Client: The site on this GAF domain-containing protein mixes greasy methionine and leucine side chains with polar and charged ones. How can a minibinder cover the former while satisfying the latter?

Target: MNKAETYEMLLKQIESLIEGEHNEISVLANVSSAIHHAFDNFFWTGFYLETNQGELSLAPFQGTPACYRIPSGRGVCGTAFAENRTLVVPDVEKFDGHIACSSLSRSEIVVPIISPKGTPIGVLDIDSRDLNTFDETDAHYLERIMDIVSHNLYSSR

Starting binder: MSREEELRRIERRMRRLRQFLRELQEAQAQMPASEKRGRRIIEAMKIQVQTQLKHLASEYERLRQ

Predicted structure:
Amino acid sequence: MNKAETYEMLLKQIESLIEGEHNEISVLANVSSAIHHAFDNFFWTGFYLETNQGELSLAPFQGTPACYRIPSGRGVCGTAFAENRTLVVPDVEKFDGHIACSSLSRSEIVVPIISPKGTPIGVLDIDSRDLNTFDETDAHYLERIMDIVSHNLYSSR
Amino acid sequence: MSREEELRRIERRMRRLRQFLRELQEAQAQMPASEKRGRRIIEAMKIQVQTQLKHLASEYERLRQ
Repeated sequence: MNKAETYEMLLKQIESLIEGEHNEISVLANVSSAIHHAFDNFFWTGFYLETNQGELSLAPFQGTPACYRIPSGRGVCGTAFAENRTLVVPDVEKFDGHIACSSLSRSEIVVPIISPKGTPIGVLDIDSRDLNTFDETDAHYLERIMDIVSHNLYSSR
Repeated sequence: MSREEELRRIERRMRRLRQFLRELQEAQAQMPASEKRGRRIIEAMKIQVQTQLKHLASEYERLRQ
């Protein structure tokens, strides 16, 4: 089963999993778990949410313990959030200003979460122990998943 | 939401999940046994769907009483 086929099934799983539930902690916990377990090579999968202007705070995740806070504009997560765009990082050691929450991470994808009204909410962050794990297929599908999550949780923002 | 409306909502959710479960079963049946990774991923998804169906069936029965 190729990556795109896995993501198509994951989209259906997530839609059914979060239907009727709107509690932020619960939804993000289950979404991070569903994404994480759909791929063997996702070492860390989780959320950072803006809790103070210019600051992202650790939210539900799967994987090893991580940083509690990341400033906007700093590291992969902070840059993706500040610039409001998905970052596909083939080698984290070559990313200027990388914040190493885990020394095991080699590649990373960070997808911003934007409310339906355009409010920046936070990011989804996924790390792999392997180089070049993520490509535009991951970006495409993860952006679609974040759109589903955003409409479920953040339509009023 | 009335009790009757909630029961209908649960029924619709269960129908969608049963359809998804069939799709997962068909996808797995088309996979060679040598594709261990793909089969494991589908199996995990099937288990999650079956768990959701069990929880919804329990909720349905409780609301019916």

Consultant: This one lays two helices and their connecting loop against the site. All structures and changes in binding discussed here are computed, not measured.

Client: Take the binder mutation Phe20Tyr. Phe20, in the first helix, rests against target Lys12 and Gln13.

Consultant: Predicted affinity falls, and the candidate has no reliable placement on the target. Tyrosine adds only a hydroxyl, so this spot may lack room or a hydrogen-bonding partner for it.

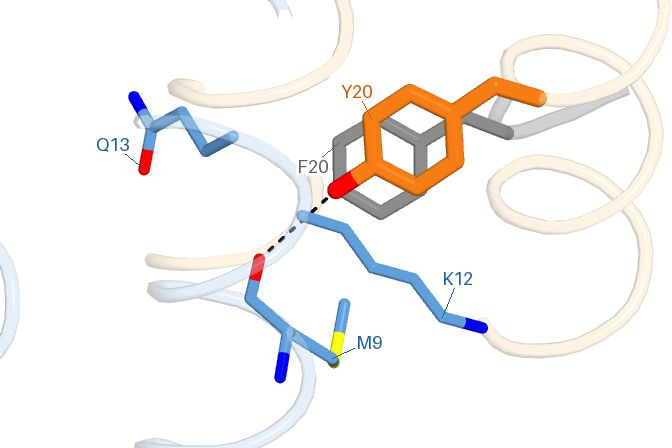
Phe20Tyr beside target Met9, Lys12 and Gln13, with the old side chain gray, the new one orange and target residues blue. The close-ups each come from a single predicted structure, whose polar contacts are dashed; some don't hold up in repeat predictions, and the text doesn't count them.

Client: What about Glu23Lys + Ala27Phe + Arg40Met? Glu23 pairs with target Lys12, Ala27 grazes target Met9, and the second helix's Arg40 pairs with target Asp40.

Consultant: It is less likely to bind, by the model, and its position is uncertain. Removing the charges behind those salt bridges could explain this, though the bulky phenylalanine may contribute.

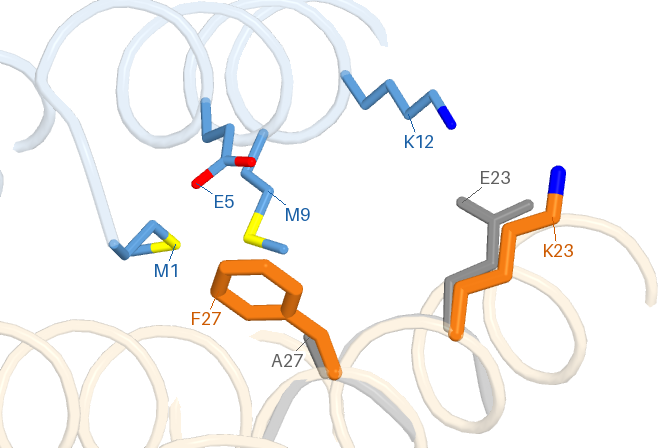
Ala27Phe and Glu23Lys overlaid on the earlier pose, with target Met1, Glu5, Met9 and Lys12.

Client: And Arg9Phe + Phe20Ile + Glu23Ser, all in the first helix? Arg9 has no lasting contact, while the other two meet target Lys12.

Consultant: Predicted binding is weaker, with no dependable arrangement. Isoleucine lacks the ring's flat face and serine the charge, so both may serve Lys12 poorly. The starting binder remains the working design.

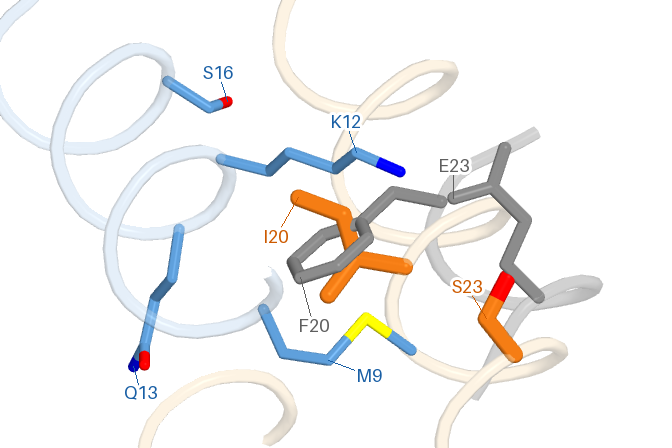
Phe20Ile and Glu23Ser near target Met9, Lys12, Gln13 and Ser16.

Client: In the loop, Glu35 hydrogen-bonds to the backbone of target Met1. What does Glu35Asp do?

Consultant: Predicted affinity rises, making this the working design. Asp35 keeps the bond and binder Ile41 now packs against Met1, although binder Arg13 loses its backbone bond to target Glu19. The shorter acid may draw the loop closer to the target's first residue.

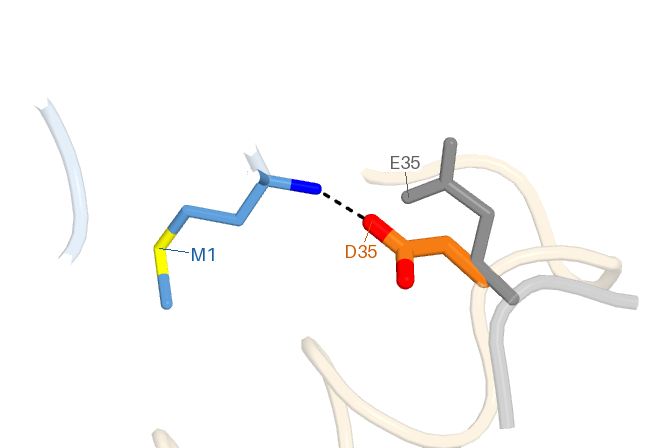
Glu35Asp beside target Met1.

Client: Consider Arg13Glu + Phe20Thr + Ala27Val. In the first helix, Arg13 forms a salt bridge with target Glu19, Phe20 covers target Lys12 and Gln13, and Ala27 skims target Met9.

Consultant: This is expected to be a much weaker binder, and no trustworthy complex emerges. Plausibly, glutamate repels Glu19 while threonine leaves the ring's space unfilled.

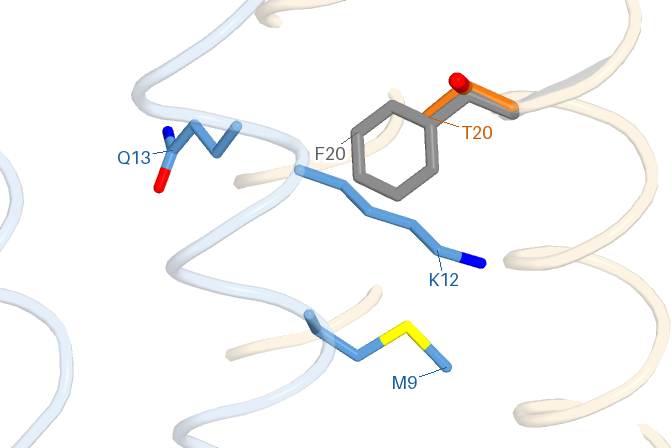
Phe20Thr superimposed on the earlier pose, with target Met9, Lys12 and Gln13.

Client: How does Arg13Asn + Phe20Tyr + Glu23Arg fare? These positions face target Glu19, Lys12 and Gln13.

Consultant: Predicted affinity falls sharply, leaving the placement unresolved. Tyrosine is already unfavorable alone; here asparagine also gives up the charge matching Glu19, and arginine would confront Lys12 with a like charge.

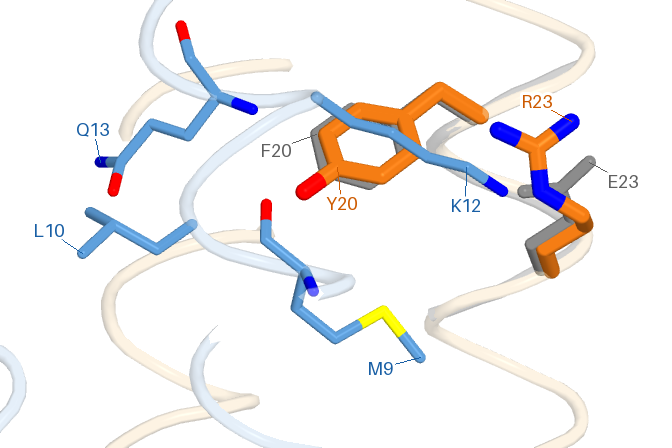
Phe20Tyr and Glu23Arg overlaid on the earlier pose, near target Met9, Leu10, Lys12 and Gln13.

Client: What of Gln28Leu + Gln52Glu? Gln28, in the first helix, has no regular partner; Gln52, in the second, hydrogen-bonds to target Ser16, including its backbone.

Consultant: The candidate is far less likely to bind, by the model, with no clear docking position. Glutamate cannot donate a hydrogen bond as glutamine does, and nearby target acids might repel it, but neither mutation is isolated.

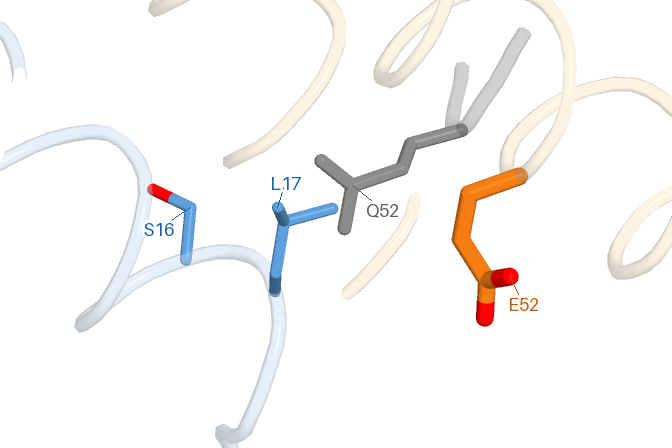
Gln52Glu with target Ser16 and Leu17.

Client: In the second helix, Arg37 pairs with target Asp40, and Gln48 brushes target Gln13, Ser16 and Leu17. What follows from Arg37Ile + Gln48Ile?

Consultant: Predicted binding is much weaker and the geometry uncertain. Isoleucine offers neither charge nor side-chain hydrogen bonds, which probably suits these largely polar surroundings badly. The working design still carries only Glu35Asp.

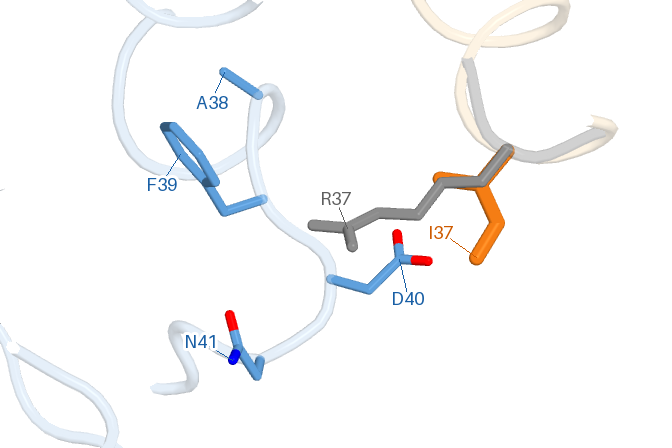
Arg37Ile laid onto the earlier pose, by target Ala38, Phe39, Asp40 and Asn41.

Client: Take Arg16His + Ala27Lys, in the first helix. Arg16 makes a salt bridge with target Glu19, and Ala27 hardly reaches target Met9.

Consultant: It is expected to be a stronger binder, and both mutations are kept. His16 hydrogen-bonds to Glu19 and packs against it, while Lys27 lies along target Met1 and pairs with target Glu5. Binder Arg13 trades its Glu19 salt bridge for a backbone bond, and binder Met45 shifts from target Leu10 to Gln13. Lysine's greasy stem and charged tip seem well matched here, though the credit cannot be divided.

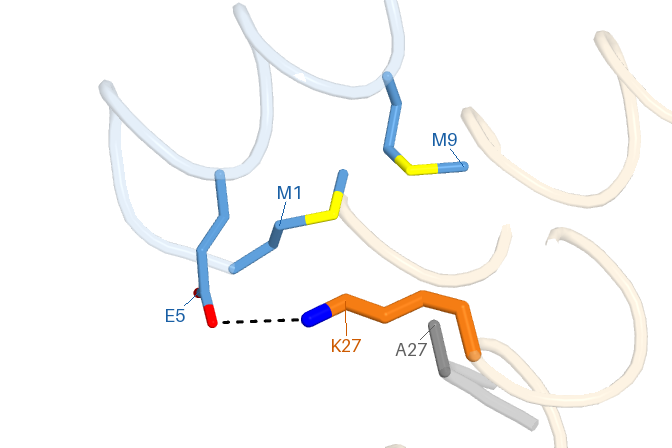
Ala27Lys with target Met1, Glu5 and Met9.

Client: And Glu23Met + Arg37Phe? Glu23 pairs with target Lys12; Arg37 pairs with target Asp40 and bonds to the backbone of target Ala38.

Consultant: Predicted affinity falls, so neither is retained. Met23 packs against target Met9 and Lys12, and Phe37 against Asp40, while binder Leu24 loses Met9. The new packing apparently fails to repay the lost polar interactions.

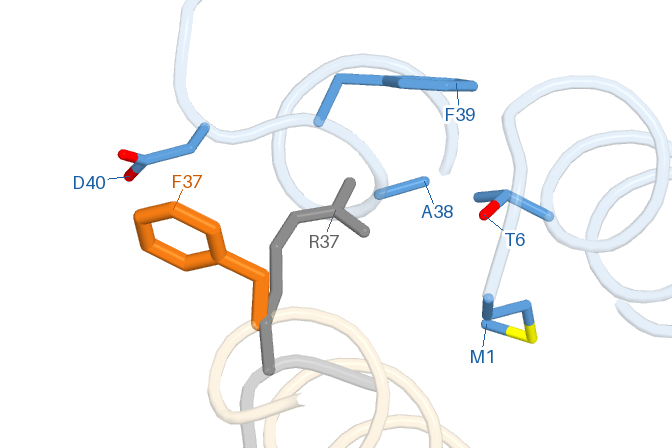
Arg37Phe among target Met1, Thr6, Ala38, Phe39 and Asp40.

Client: Gln25, in the first helix, has no persistent target contact. What about Gln25Asn?

Consultant: Predicted binding is about the same, and the working design stands. Asn25 also stays clear of the target, which likely explains the tolerance, although binder Arg9 loses a backbone bond to target Gly20.

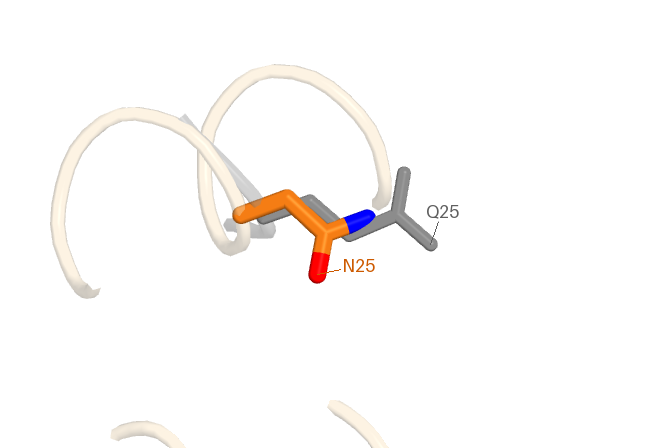
Gln25Asn, with no target residue close enough to draw.

Client: How about Met31Leu + Ile41Val? The loop's Met31 only grazes target Met1, while the second helix's Ile41 packs against it.

Consultant: The candidate is more likely to bind, by the model, and becomes the working design. Leu31 and Val41 both pack against Met1, and binder Met45 regains target Leu10. Together, these compact hydrophobic side chains may allow a snugger fit.

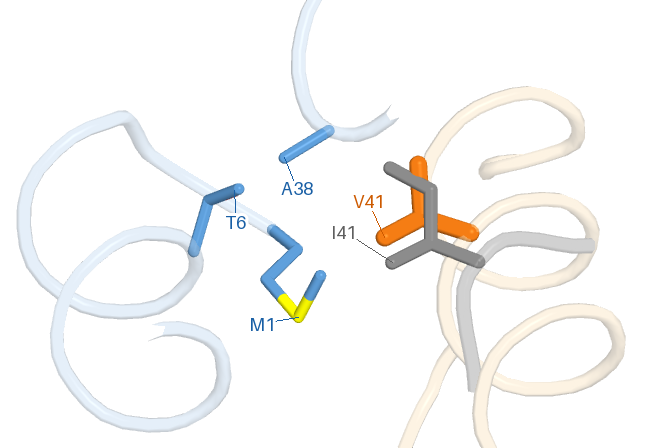
Ile41Val near target Met1, Thr6 and Ala38.

Client: Gln52 now sits only lightly against target Ser16 and Leu17. What does Gln52Tyr do?

Consultant: Predicted affinity holds roughly level, so it is not adopted. Tyr52 packs against Leu17, but binder Gln48 stops doing so, perhaps an even trade.

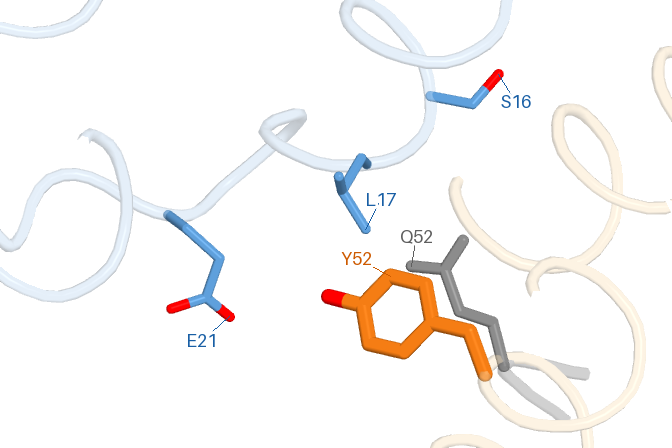
Gln52Tyr with target Ser16, Leu17 and Glu21.

Client: Consider Arg9Asp + Glu26Ala + Gln30Lys, in the first helix. Arg9 skims target Gly20; the others have no lasting contacts.

Consultant: Expected binding barely changes, and the working design stays. None of the new residues holds a steady contact, suggesting that charge matters little at these peripheral positions.

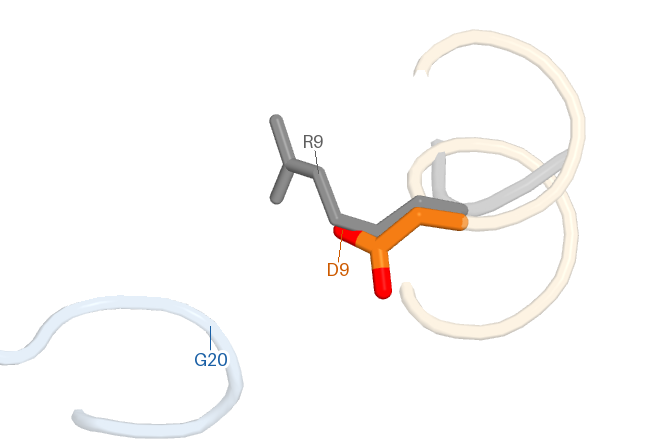
Arg9Asp near target Gly20.

Client: What about Phe20Lys + Leu31Phe + Met45Ala? Phe20 lies against target Lys12 and Gln13, Leu31 against target Met1, and the second helix's Met45 against target Met9, Leu10 and Gln13.

Consultant: Predicted affinity falls steeply, and the complex has no convincing arrangement. Lysine may repel Lys12, phenylalanine may crowd Met1, and alanine probably leaves a central cavity; their shares cannot be separated.

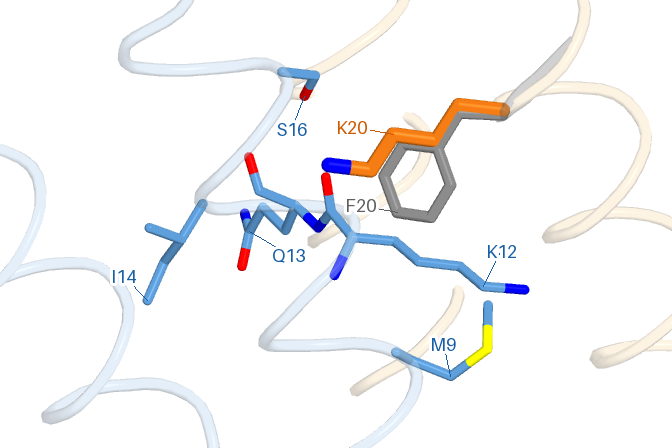
Phe20Lys overlaid on the earlier pose, with target Met9, Lys12, Gln13, Ile14 and Ser16.

Client: And Glu26Ala alone, where the glutamate has no regular target partner?

Consultant: It is about as likely to bind, by the model, and is not carried forward. Alanine makes no steady contact either, and presumably sits comfortably in the helix.

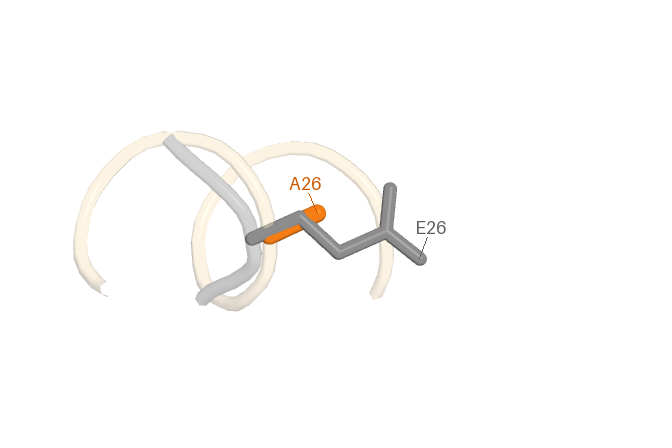
Glu26Ala, with no target residue near enough to show.

Client: Take Arg9Asp + Gln28Leu + Gln52Tyr. Arg9 brushes target Gly20, Gln28 has no stable contact, and Gln52 grazes target Ser16 and Leu17.

Consultant: Predicted binding is stronger, and all three are kept. Asp9 still skims Gly20, Leu28 stays off the target, and Tyr52 lightly meets target Ser16, Leu17 and Glu21. Binder Arg13 gains packing against Gly20 and a salt bridge with Glu21, while binder Arg37 and Gln48 lose packing against target Asp40 and Leu17, respectively. The gain may be indirect; the mutated residues' own contacts do not explain it.

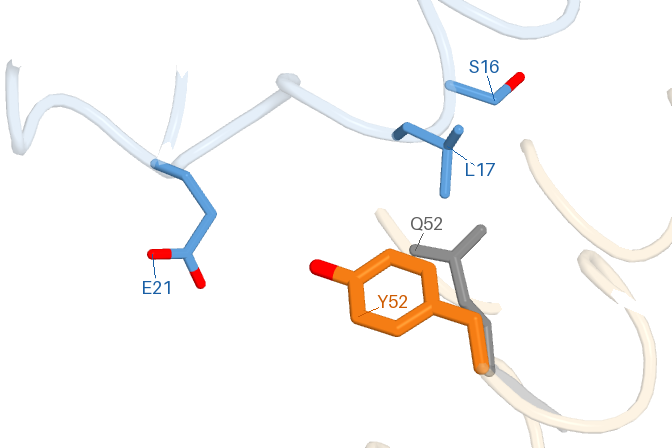
Gln52Tyr beside target Ser16, Leu17 and Glu21.

Client: Which design is best overall?

Consultant: This last one, combining Arg9Asp + Arg16His + Ala27Lys + Gln28Leu + Met31Leu + Glu35Asp + Ile41Val + Gln52Tyr. It is expected to be a much stronger binder than the start, and its interface is modelled with confidence.

Final binder: MSREEELRDIERRMRHLRQFLRELQEKLAQLPASDKRGRRVIEAMKIQVQTYLKHLASEYERLRQ

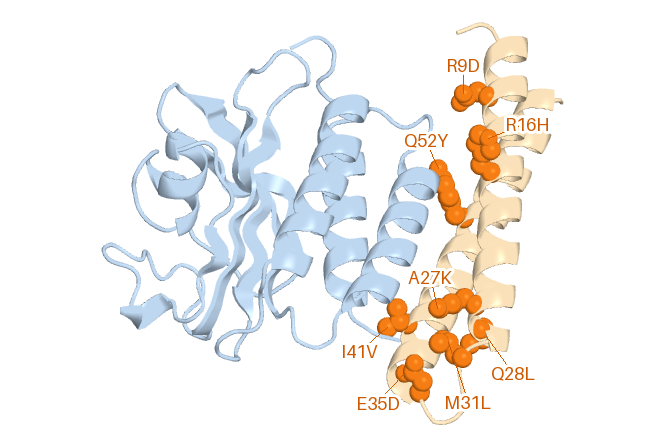
The whole final complex, target pale blue and binder pale orange, with side chains that differ from the start as orange spheres.

Client: So what does this target want from a binder?

Consultant: The predictions favor a hydrophobic center, with binder Phe20, Leu24, Ile42 and Met45 covering target Met9 and its neighbors. Around target Met1, they favor compact nonpolar residues at binder positions 31 and 41, and a short acid at 35 to bond with the backbone.

At the rim, they favor complementary charges: binder Glu23 for target Lys12, Lys27 for target Glu5, Arg40 for target Asp40, and Arg12 and Arg13 for target Glu19 and Glu21. Binder His16 and Gln48 supply hydrogen bonds to target Glu19 and Gln13. Binder positions 25 and 26 appear tolerant.

They argue against replacing binder Phe20, even with tyrosine. More tentatively, since those mutations come in groups, avoid shrinking binder Met45, putting an acid at 52, setting like charges face to face, or trading the rim's salt bridges for nonpolar packing.